Designing a nanobody against a Microbacterium DUF2795 protein

A surface that mixes greasy and charged groups poses a chemical problem. Burying leucines and alanines away from water is favorable, but burying the carboxylates beside them is costly unless they find new partners. The site considered here, on a DUF2795 domain-containing protein from Microbacterium, is such a surface, made of helices and flanking loops.

The target sequence is: MLLSPTLDRFLASMEYPALRDDLLREAAREGLCTEDRALLESLPEQSYSAAWHIRYRLGRAALAEAFESRKPVAA

The starting nanobody is: QVQLVESGGGSVQAGGSLRLSCAASGVLFYVIRLGWFRQAPGKQREFVAAIITVEDSTYYADSVKGRFTITRDNAKNTMYLQMDSLKPEDTAVYYCNARKFLAPGKLPDYWGQGTQVTVSS

Predicted starting complex, target first:
């Protein structure tokens, strides 16, 4: 999944290791938009060792939902 | 957040072709599916075709396989539906759709206003 440029830069600039709560606090302080913050809020409560770890988790979640979206759904 | 505008609808005789366009604008990050749906009078909206954007794969309803082709042009933020060998049963309002991923179970859909396709015998 392609992250917004703002979220991508945010993840690259964070100090690691970081807890989910550290990410959320810094995202609020830096004024990340509602969608970017919702993605961070969806992360499991754990310590994250680097930006790639967070990108991996978000990418896996998006891929899983994309596979579920292949099924036809009534409007 | 996402605005979708369909164009290219119209009237055509059976066996003819049309190409629909869907121009997308607004905040396009986190879109995981682009698609076409249609609704004939008195019927429920039904799935026609989709692109799963994270893997760039396409899917079609059985009723349109081999006749319709979905494509996109990422530079123009536009997707297309090429409709060939049209039948009267294809008569409907065609809607483009975008689905975002914001969280597990939070998958908002955005819809265009629709474009009419009419296929005469």
């Amino acid at each position: 999944m392609l992250l917004s440029p703002t979220l991508d830069r945010f993840l690259a600039s964070m100090e690691y290791p970081a807890l989910r709560d550290d990410l959320l606090r810094e995202a609020a302080r830096e004024g990340l938009c509602t969608e970017d913050r919702a993605l961070l809020e969806s992360l499991p409560e754990q310590s994250y060792s680097a930006a790639w770890h967070i990108r991996y988790r978000l990418g896996r979640a998006a891929l899983a939902e994309a596979f579920e979206s292949r099924k036809p759904v009534a409007a | 957040q996402v605005q979708l505008v369909e164009s290219g609808g119209g009237s055509v005789q059976a066996g003819g072709s049309l190409r629909l366009s869907c121009a997308a604008s607004g905040v396009l990050f986190y879109v995981i599916r682009l698609g076409w749906f249609r609704q004939a009078p008195g019927k429920q909206r039904e799935f026609v075709a989709a692109i799963i954007t994270v893997e760039d794969s396409t899917y079609y309803a059985d009723s349109v396989k081999g006749r319709f082709t979905i494509t996109r042009d990422n530079a123009k933020n536009t997707m297309y539906l090429q409709m060939d060998s049209l039948k009267p049963e294809d008569t409907a309002v065609y809607y483009c759709n975008a689905r975002k991923f914001l969280a597990p179970g939070k998958l908002p859909d955005y819809w265009g206003q629709g474009t009419q396709v009419t296929v005469s015998s």

All structures and outcomes here come from computational prediction, and none has been tested by experiment. Residues are numbered sequentially along each chain, without an antibody numbering scheme. Each mutant is made from the best design so far, called the parent sequence, and compared with it.

We begin with F29S and Y30N in the binder's CDR1 loop, together with F101N in CDR3. Benchmarked against the parent sequence, this mutant ranks far lower for predicted binding. In the parent, Phe29 lies along target residues Leu2 to Pro5, Tyr30 reaches a group of target leucines and hydrogen bonds to Ser4 and Asp36, and Phe101 covers the target's Met1, Leu39, Ala61, Ala62 and Glu65. With three aromatic rings replaced by small polar groups, no reliable complex emerges. Lost nonpolar surface is a plausible cause, but we cannot apportion the blame.

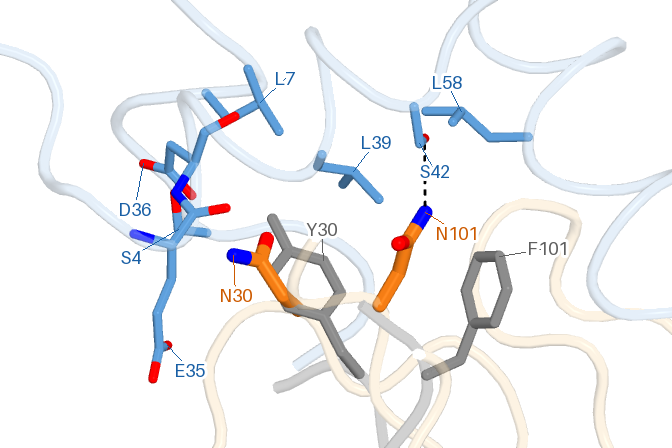
Y30N and F101N near target Ser4, Glu35, Asp36 and Leu39, with old side chains in gray, new ones in orange and target residues in blue. Throughout, dashed lines are the polar contacts of just the one model drawn; some don't hold up in repeat predictions, and the text doesn't count them.

The next mutant combines E55P in CDR2 with R99D and F101L in CDR3. The predicted consequence for complex formation is a loss. In the parent, Glu55 only grazes target Phe67, Arg99 hydrogen bonds to target Ser69, and Phe101 sits against the helices. The mutant's placement is too uncertain to read new contacts from. A charge reversal, a smaller hydrophobe and a constrained backbone could each contribute.

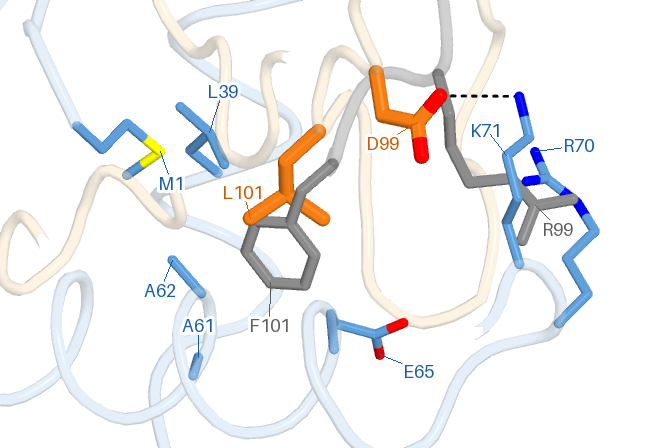
F101L and R99D near target Leu39, Ala61, Ala62, Glu65 and Arg70.

Now take F29I in CDR1 with A103V and P108I in CDR3. We would expect binding to be much stronger than that of the parent sequence. Ile29 leaves the target's N-terminal segment and rests against Glu35. Where Ala103 scarcely reached target Ser42, Val103 fits against Ala38, Leu39 and Ser42. Position 108 makes no lasting contact before or after. Other contacts rearrange too, and binder Glu55 gains a salt bridge to target Arg70. Valine's better coverage of the helix is an attractive explanation, though nothing isolates it. All three mutations are carried forward.

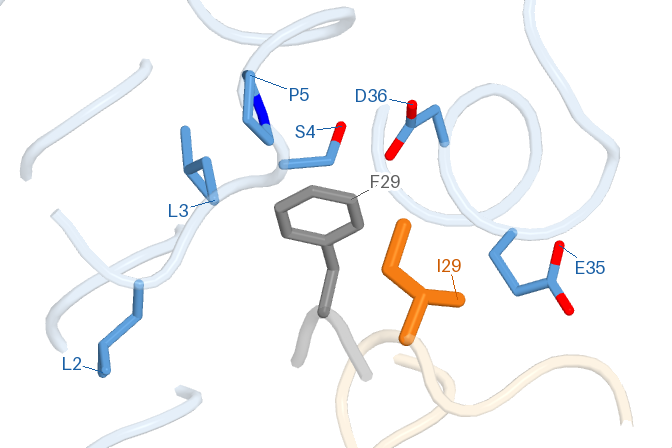
F29I with target residues Leu2 to Pro5, Glu35 and Asp36.

F101T, in CDR3, is likely to be very detrimental to binding relative to this new parent. The phenylalanine ring spans target Leu39, Ala61, Ala62 and Glu65, whereas threonine yields no dependable docking arrangement. Alanines leave room on a helix for a large group to lie close, and a short, partly polar side chain probably cannot fill that room.

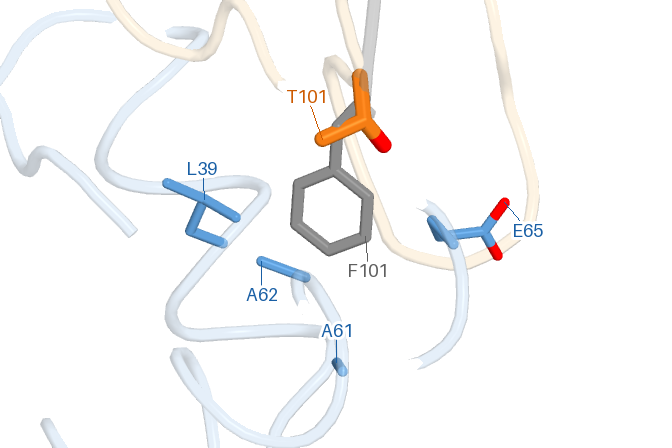
F101T with target Leu39, Ala61, Ala62 and Glu65.

The Y59F mutant, altered in CDR2, is predicted to bind the target about as well as the parent. Both rings lie against target Arg70. They differ only by a hydroxyl, which appears to add little here. The parent keeps its tyrosine.

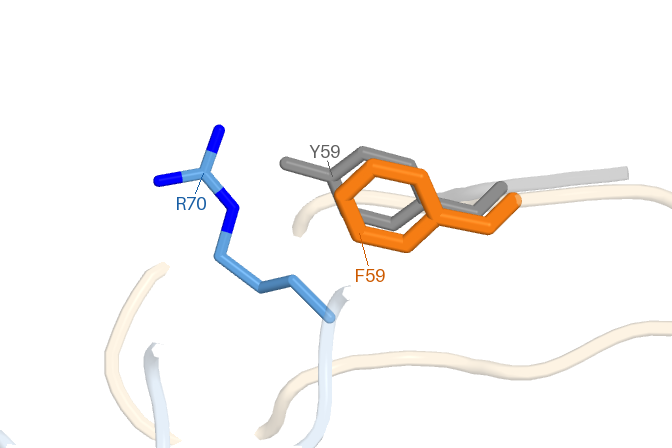
Y59F beside target Arg70.

If I29T, Y59G and G105E are engineered in, one in each CDR, the target is expected to find the nanobody a looser partner. Thr29 only brushes target Ser4 and Glu35, where isoleucine sat firmly against Glu35, and Gly59 gives up the contact with target Arg70. Glu105 makes a backbone hydrogen bond to target Glu65, which glycine hardly touched, but it also brings another acid near that residue. Reduced packing and charge repulsion are both reasonable suspects, and this mutant cannot separate them.

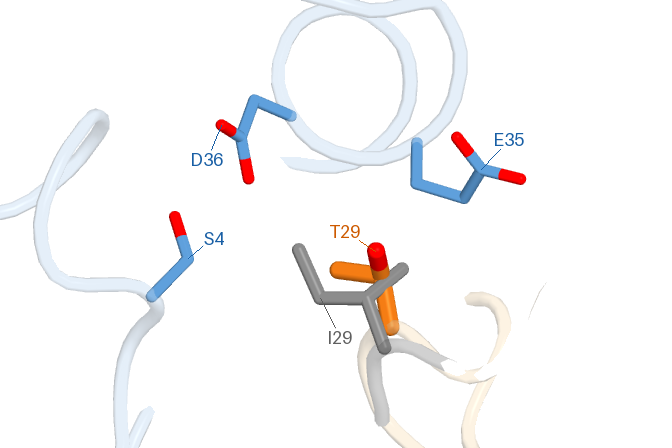
I29T with target Ser4, Glu35 and Asp36.

F101L on its own, in CDR3, ranks below the parent sequence for predicted binding. Leucine retains target Ala62 and Glu65 but misses Leu39 and Ala61. Binder Val103 also loses target Leu39, and the salt bridge from binder Glu55 to target Arg70 disappears. Leucine does less harm than threonine, which suggests that nonpolar character helps at this position but that the breadth of the ring is needed to span both helices.

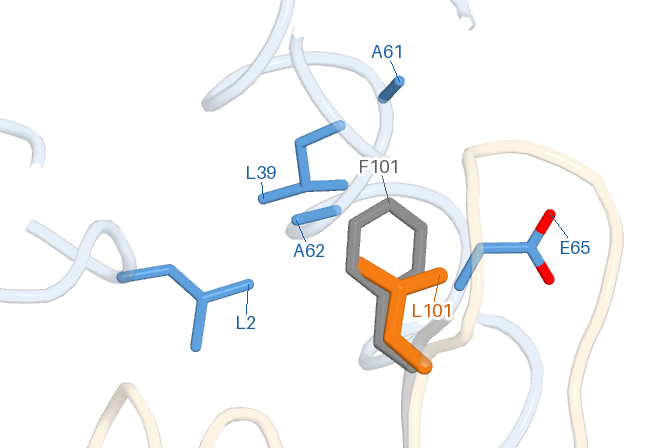
F101L with target Leu2, Leu39, Ala61, Ala62 and Glu65.

For Y30R, in CDR1, the computed effect on complex formation is a gain. Tyrosine lay against target Leu3, Ser4, Glu35 and Leu39, with hydrogen bonds to Asp36 and the Ser4 backbone. Arginine keeps the packing on Glu35 and Leu39, forms a salt bridge with Asp36 and hydrogen bonds to the Glu35 backbone, while its own backbone pairs with that of target Met1. The whole binder shifts, bringing its Ile29 onto target Met1, Ile32 onto Ala62 and Ile52 onto Ala66, and taking its framework Phe47 off Pro72. A long cationic side chain suits this acidic, partly greasy patch, but the benefit could equally come from the new seating. Y30R joins the parent sequence.

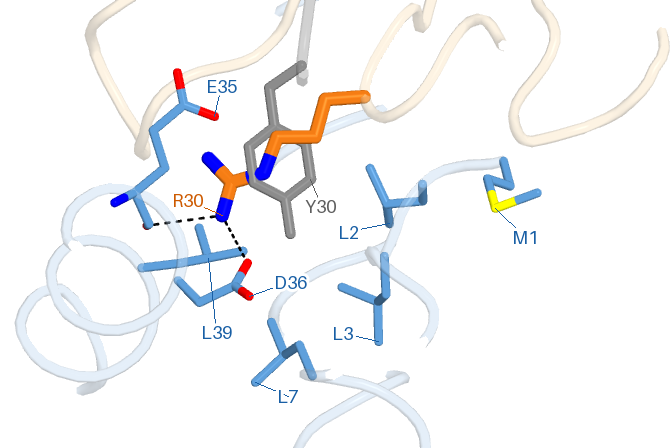
Y30R with target Met1, Leu3, Glu35, Asp36 and Leu39.

With P104H, in CDR3, we would expect far weaker binding than with the parent. Proline nestles against target Ser42 and Ala61, and the histidine mutant has no trustworthy placement. The larger ring may not fit between those residues, and the loop also loses proline's restraint on its backbone.

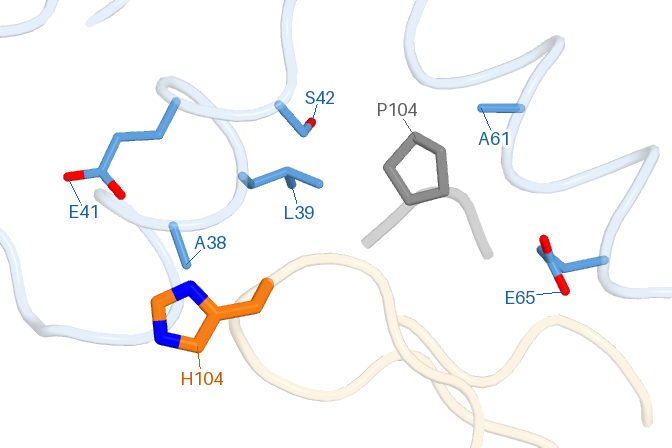
P104H, laid onto the parent's pose, with target Ala38, Glu41, Ser42, Ala61 and Glu65.

P104E, at the same CDR3 position, is likely to be highly unfavorable for binding. Again no reliable complex replaces the one in which proline meets target Ser42 and Ala61. A carboxylate might be repelled by target Glu41 and Glu65, but histidine fares similarly without that negative charge. The simpler inference is that this spot needs proline's compactness or rigidity.

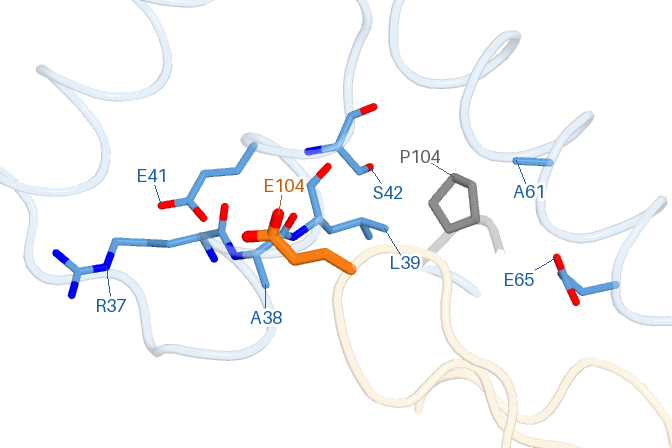
P104E, laid onto the parent's pose, with target Arg37, Glu41, Ser42, Ala61 and Glu65.

The G105I mutant, one step further along CDR3, is predicted to bind much worse. In the current parent, the glycine backbone hydrogen bonds to target Glu65 and Arg70, and isoleucine keeps only the bond to Glu65. That seems a small change for so large an effect. Glycine may permit a loop shape that other residues resist, which would also fit the earlier mutant containing G105E.

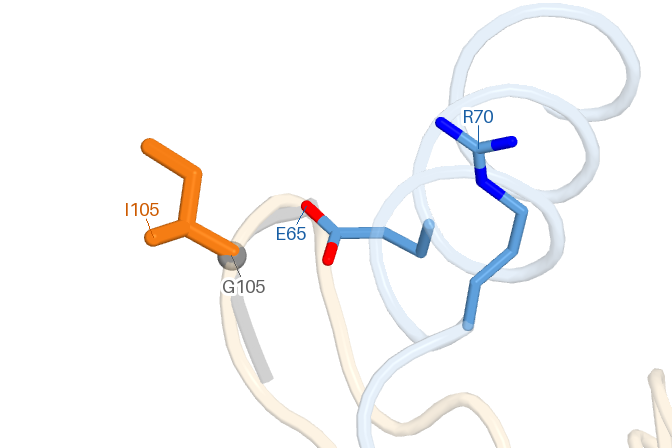
G105I with target Glu65 and Arg70.

If L107F is introduced into CDR3, the modelled nanobody becomes a tighter partner for the target. Leucine lies against target Glu65 and Glu68. Phenylalanine keeps both and extends to Lys71 and Pro72 in the C-terminal loop. Aromatic faces pack well against proline rings and the methylene groups of long charged side chains, so the added coverage probably explains the improvement. L107F is carried forward.

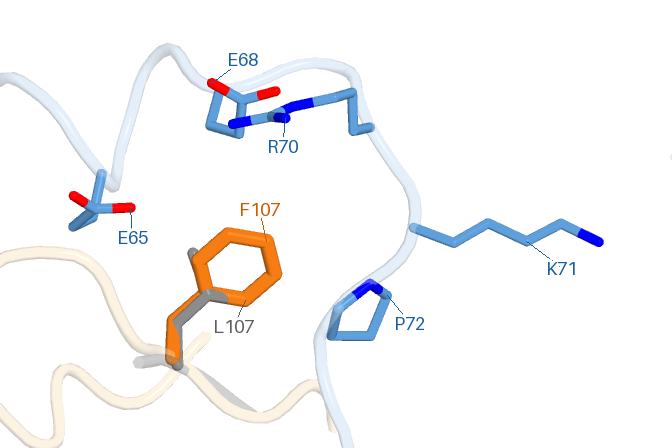
L107F with target Glu65, Glu68, Lys71 and Pro72.

Measured against this updated parent in the predictions, L28Y in CDR1 ranks about equally for binding. Leucine and tyrosine alike make only glancing contact with target Met1. A larger ring presumably earns nothing when there is so little within reach, and Leu28 stays.

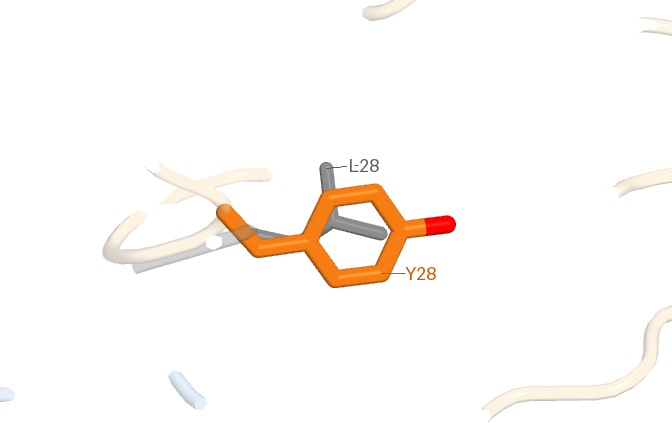
L28Y, with no target residue close enough to be drawn.

R99H, in CDR3, brings a predicted loss in complex formation. Arginine hydrogen bonds to the backbone of target Glu65 and Glu68. The shorter histidine bonds to Glu65 and Ser69, and binder Arg33 also engages Ser69. Meanwhile, binder Gly105 loses its bond to target Glu65, Phe107 loses Glu68 and Asp109 loses Pro72. Arginine's reach seems to help hold CDR3 against the end of the helix, and the new hydrogen bonds apparently do not compensate.

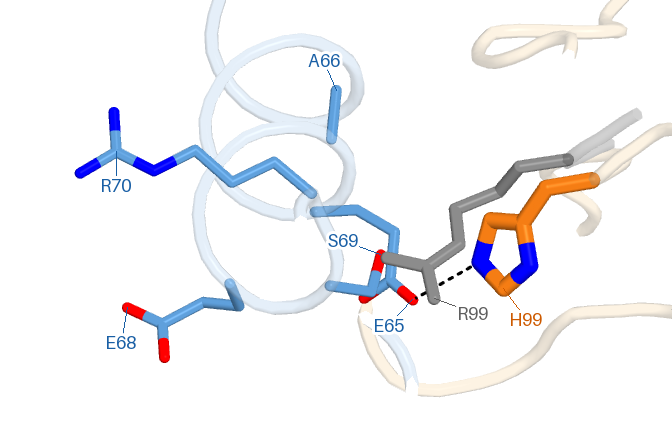
R99H with target Glu65, Glu68 and Ser69.

For I52W, in CDR2, we would expect binding far weaker than the parent's. Isoleucine sits against target Ala66 and Phe67. Tryptophan touches Ala66, Ser69 and Arg70 and hydrogen bonds to the Ala66 backbone, but it leaves Phe67, and binder Glu55 comes away from target Leu63. The bulky indole may disturb a snug nonpolar fit, although the contacts alone do not account for the size of the drop.

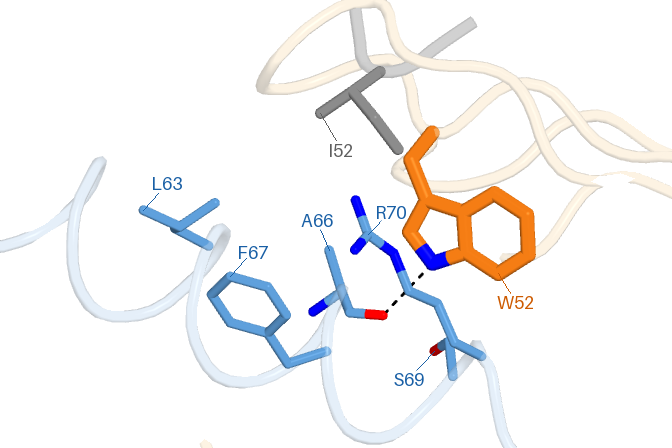
I52W with target Leu63, Ala66, Phe67, Ser69 and Arg70.

R30L, in CDR1, is likely to be neutral for binding. Arginine's salt bridges, here to both target Glu35 and Asp36, vanish. Leucine packs against target Met1 and Leu39, and its backbone pairs with that of Leu2. Positive charge is therefore apparently optional, perhaps because nonpolar burial can replace the ion pairs. Arginine and leucine share contact with Leu39 and backbone pairing with the target's N-terminus, and these may matter more. The parent retains Arg30.

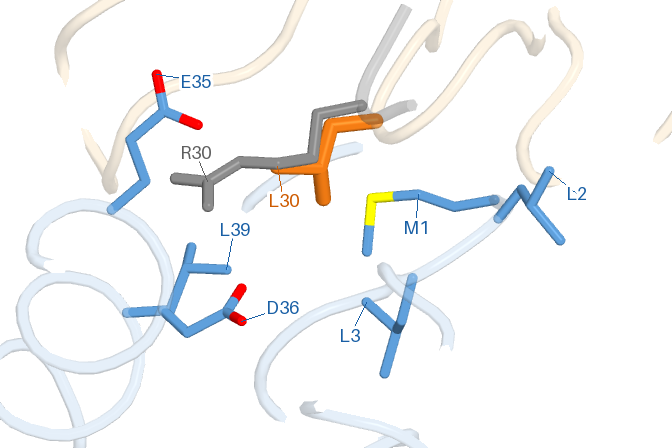
R30L with target Met1, Leu2, Glu35, Asp36 and Leu39.

The best design overall carries F29I, Y30R, A103V, L107F and P108I. It is predicted to bind far better than the starting nanobody, with a confidently modelled interface.

Its sequence is: QVQLVESGGGSVQAGGSLRLSCAASGVLIRVIRLGWFRQAPGKQREFVAAIITVEDSTYYADSVKGRFTITRDNAKNTMYLQMDSLKPEDTAVYYCNARKFLVPGKFIDYWGQGTQVTVSS

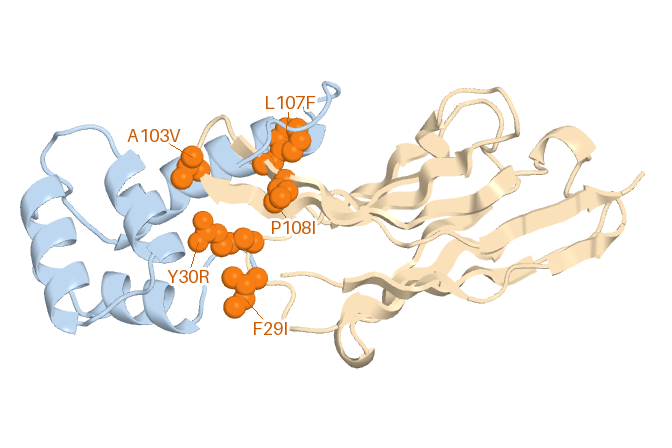
The whole final complex, with the target in pale blue, the binder in pale orange and the side chains that differ from the start as orange spheres.

What does this target want from a binder? The predictions favor an interface centered on CDR3. Binder position 101 needs a broad nonpolar ring across target Leu39, Ala61, Ala62 and Glu65, followed by compact proline at 104 and glycine at 105. They favor the long arginine at 99 for the backbone of target Glu65 and Glu68, and phenylalanine at 107 to reach target Lys71 and Pro72. Val103 fits the helix around target Ala38, though its support comes only in combination with Ile29 and Ile108.

In the other loops, the predictions favor arginine or leucine at binder position 30, against target Leu39, and a modest aliphatic side chain at 52, against target Ala66 and Phe67. Position 28 tolerates leucine or tyrosine, and 59 tyrosine or phenylalanine. They argue against shrinking 101 or 99, replacing the proline or glycine of the CDR3 turn, and putting tryptophan at 52.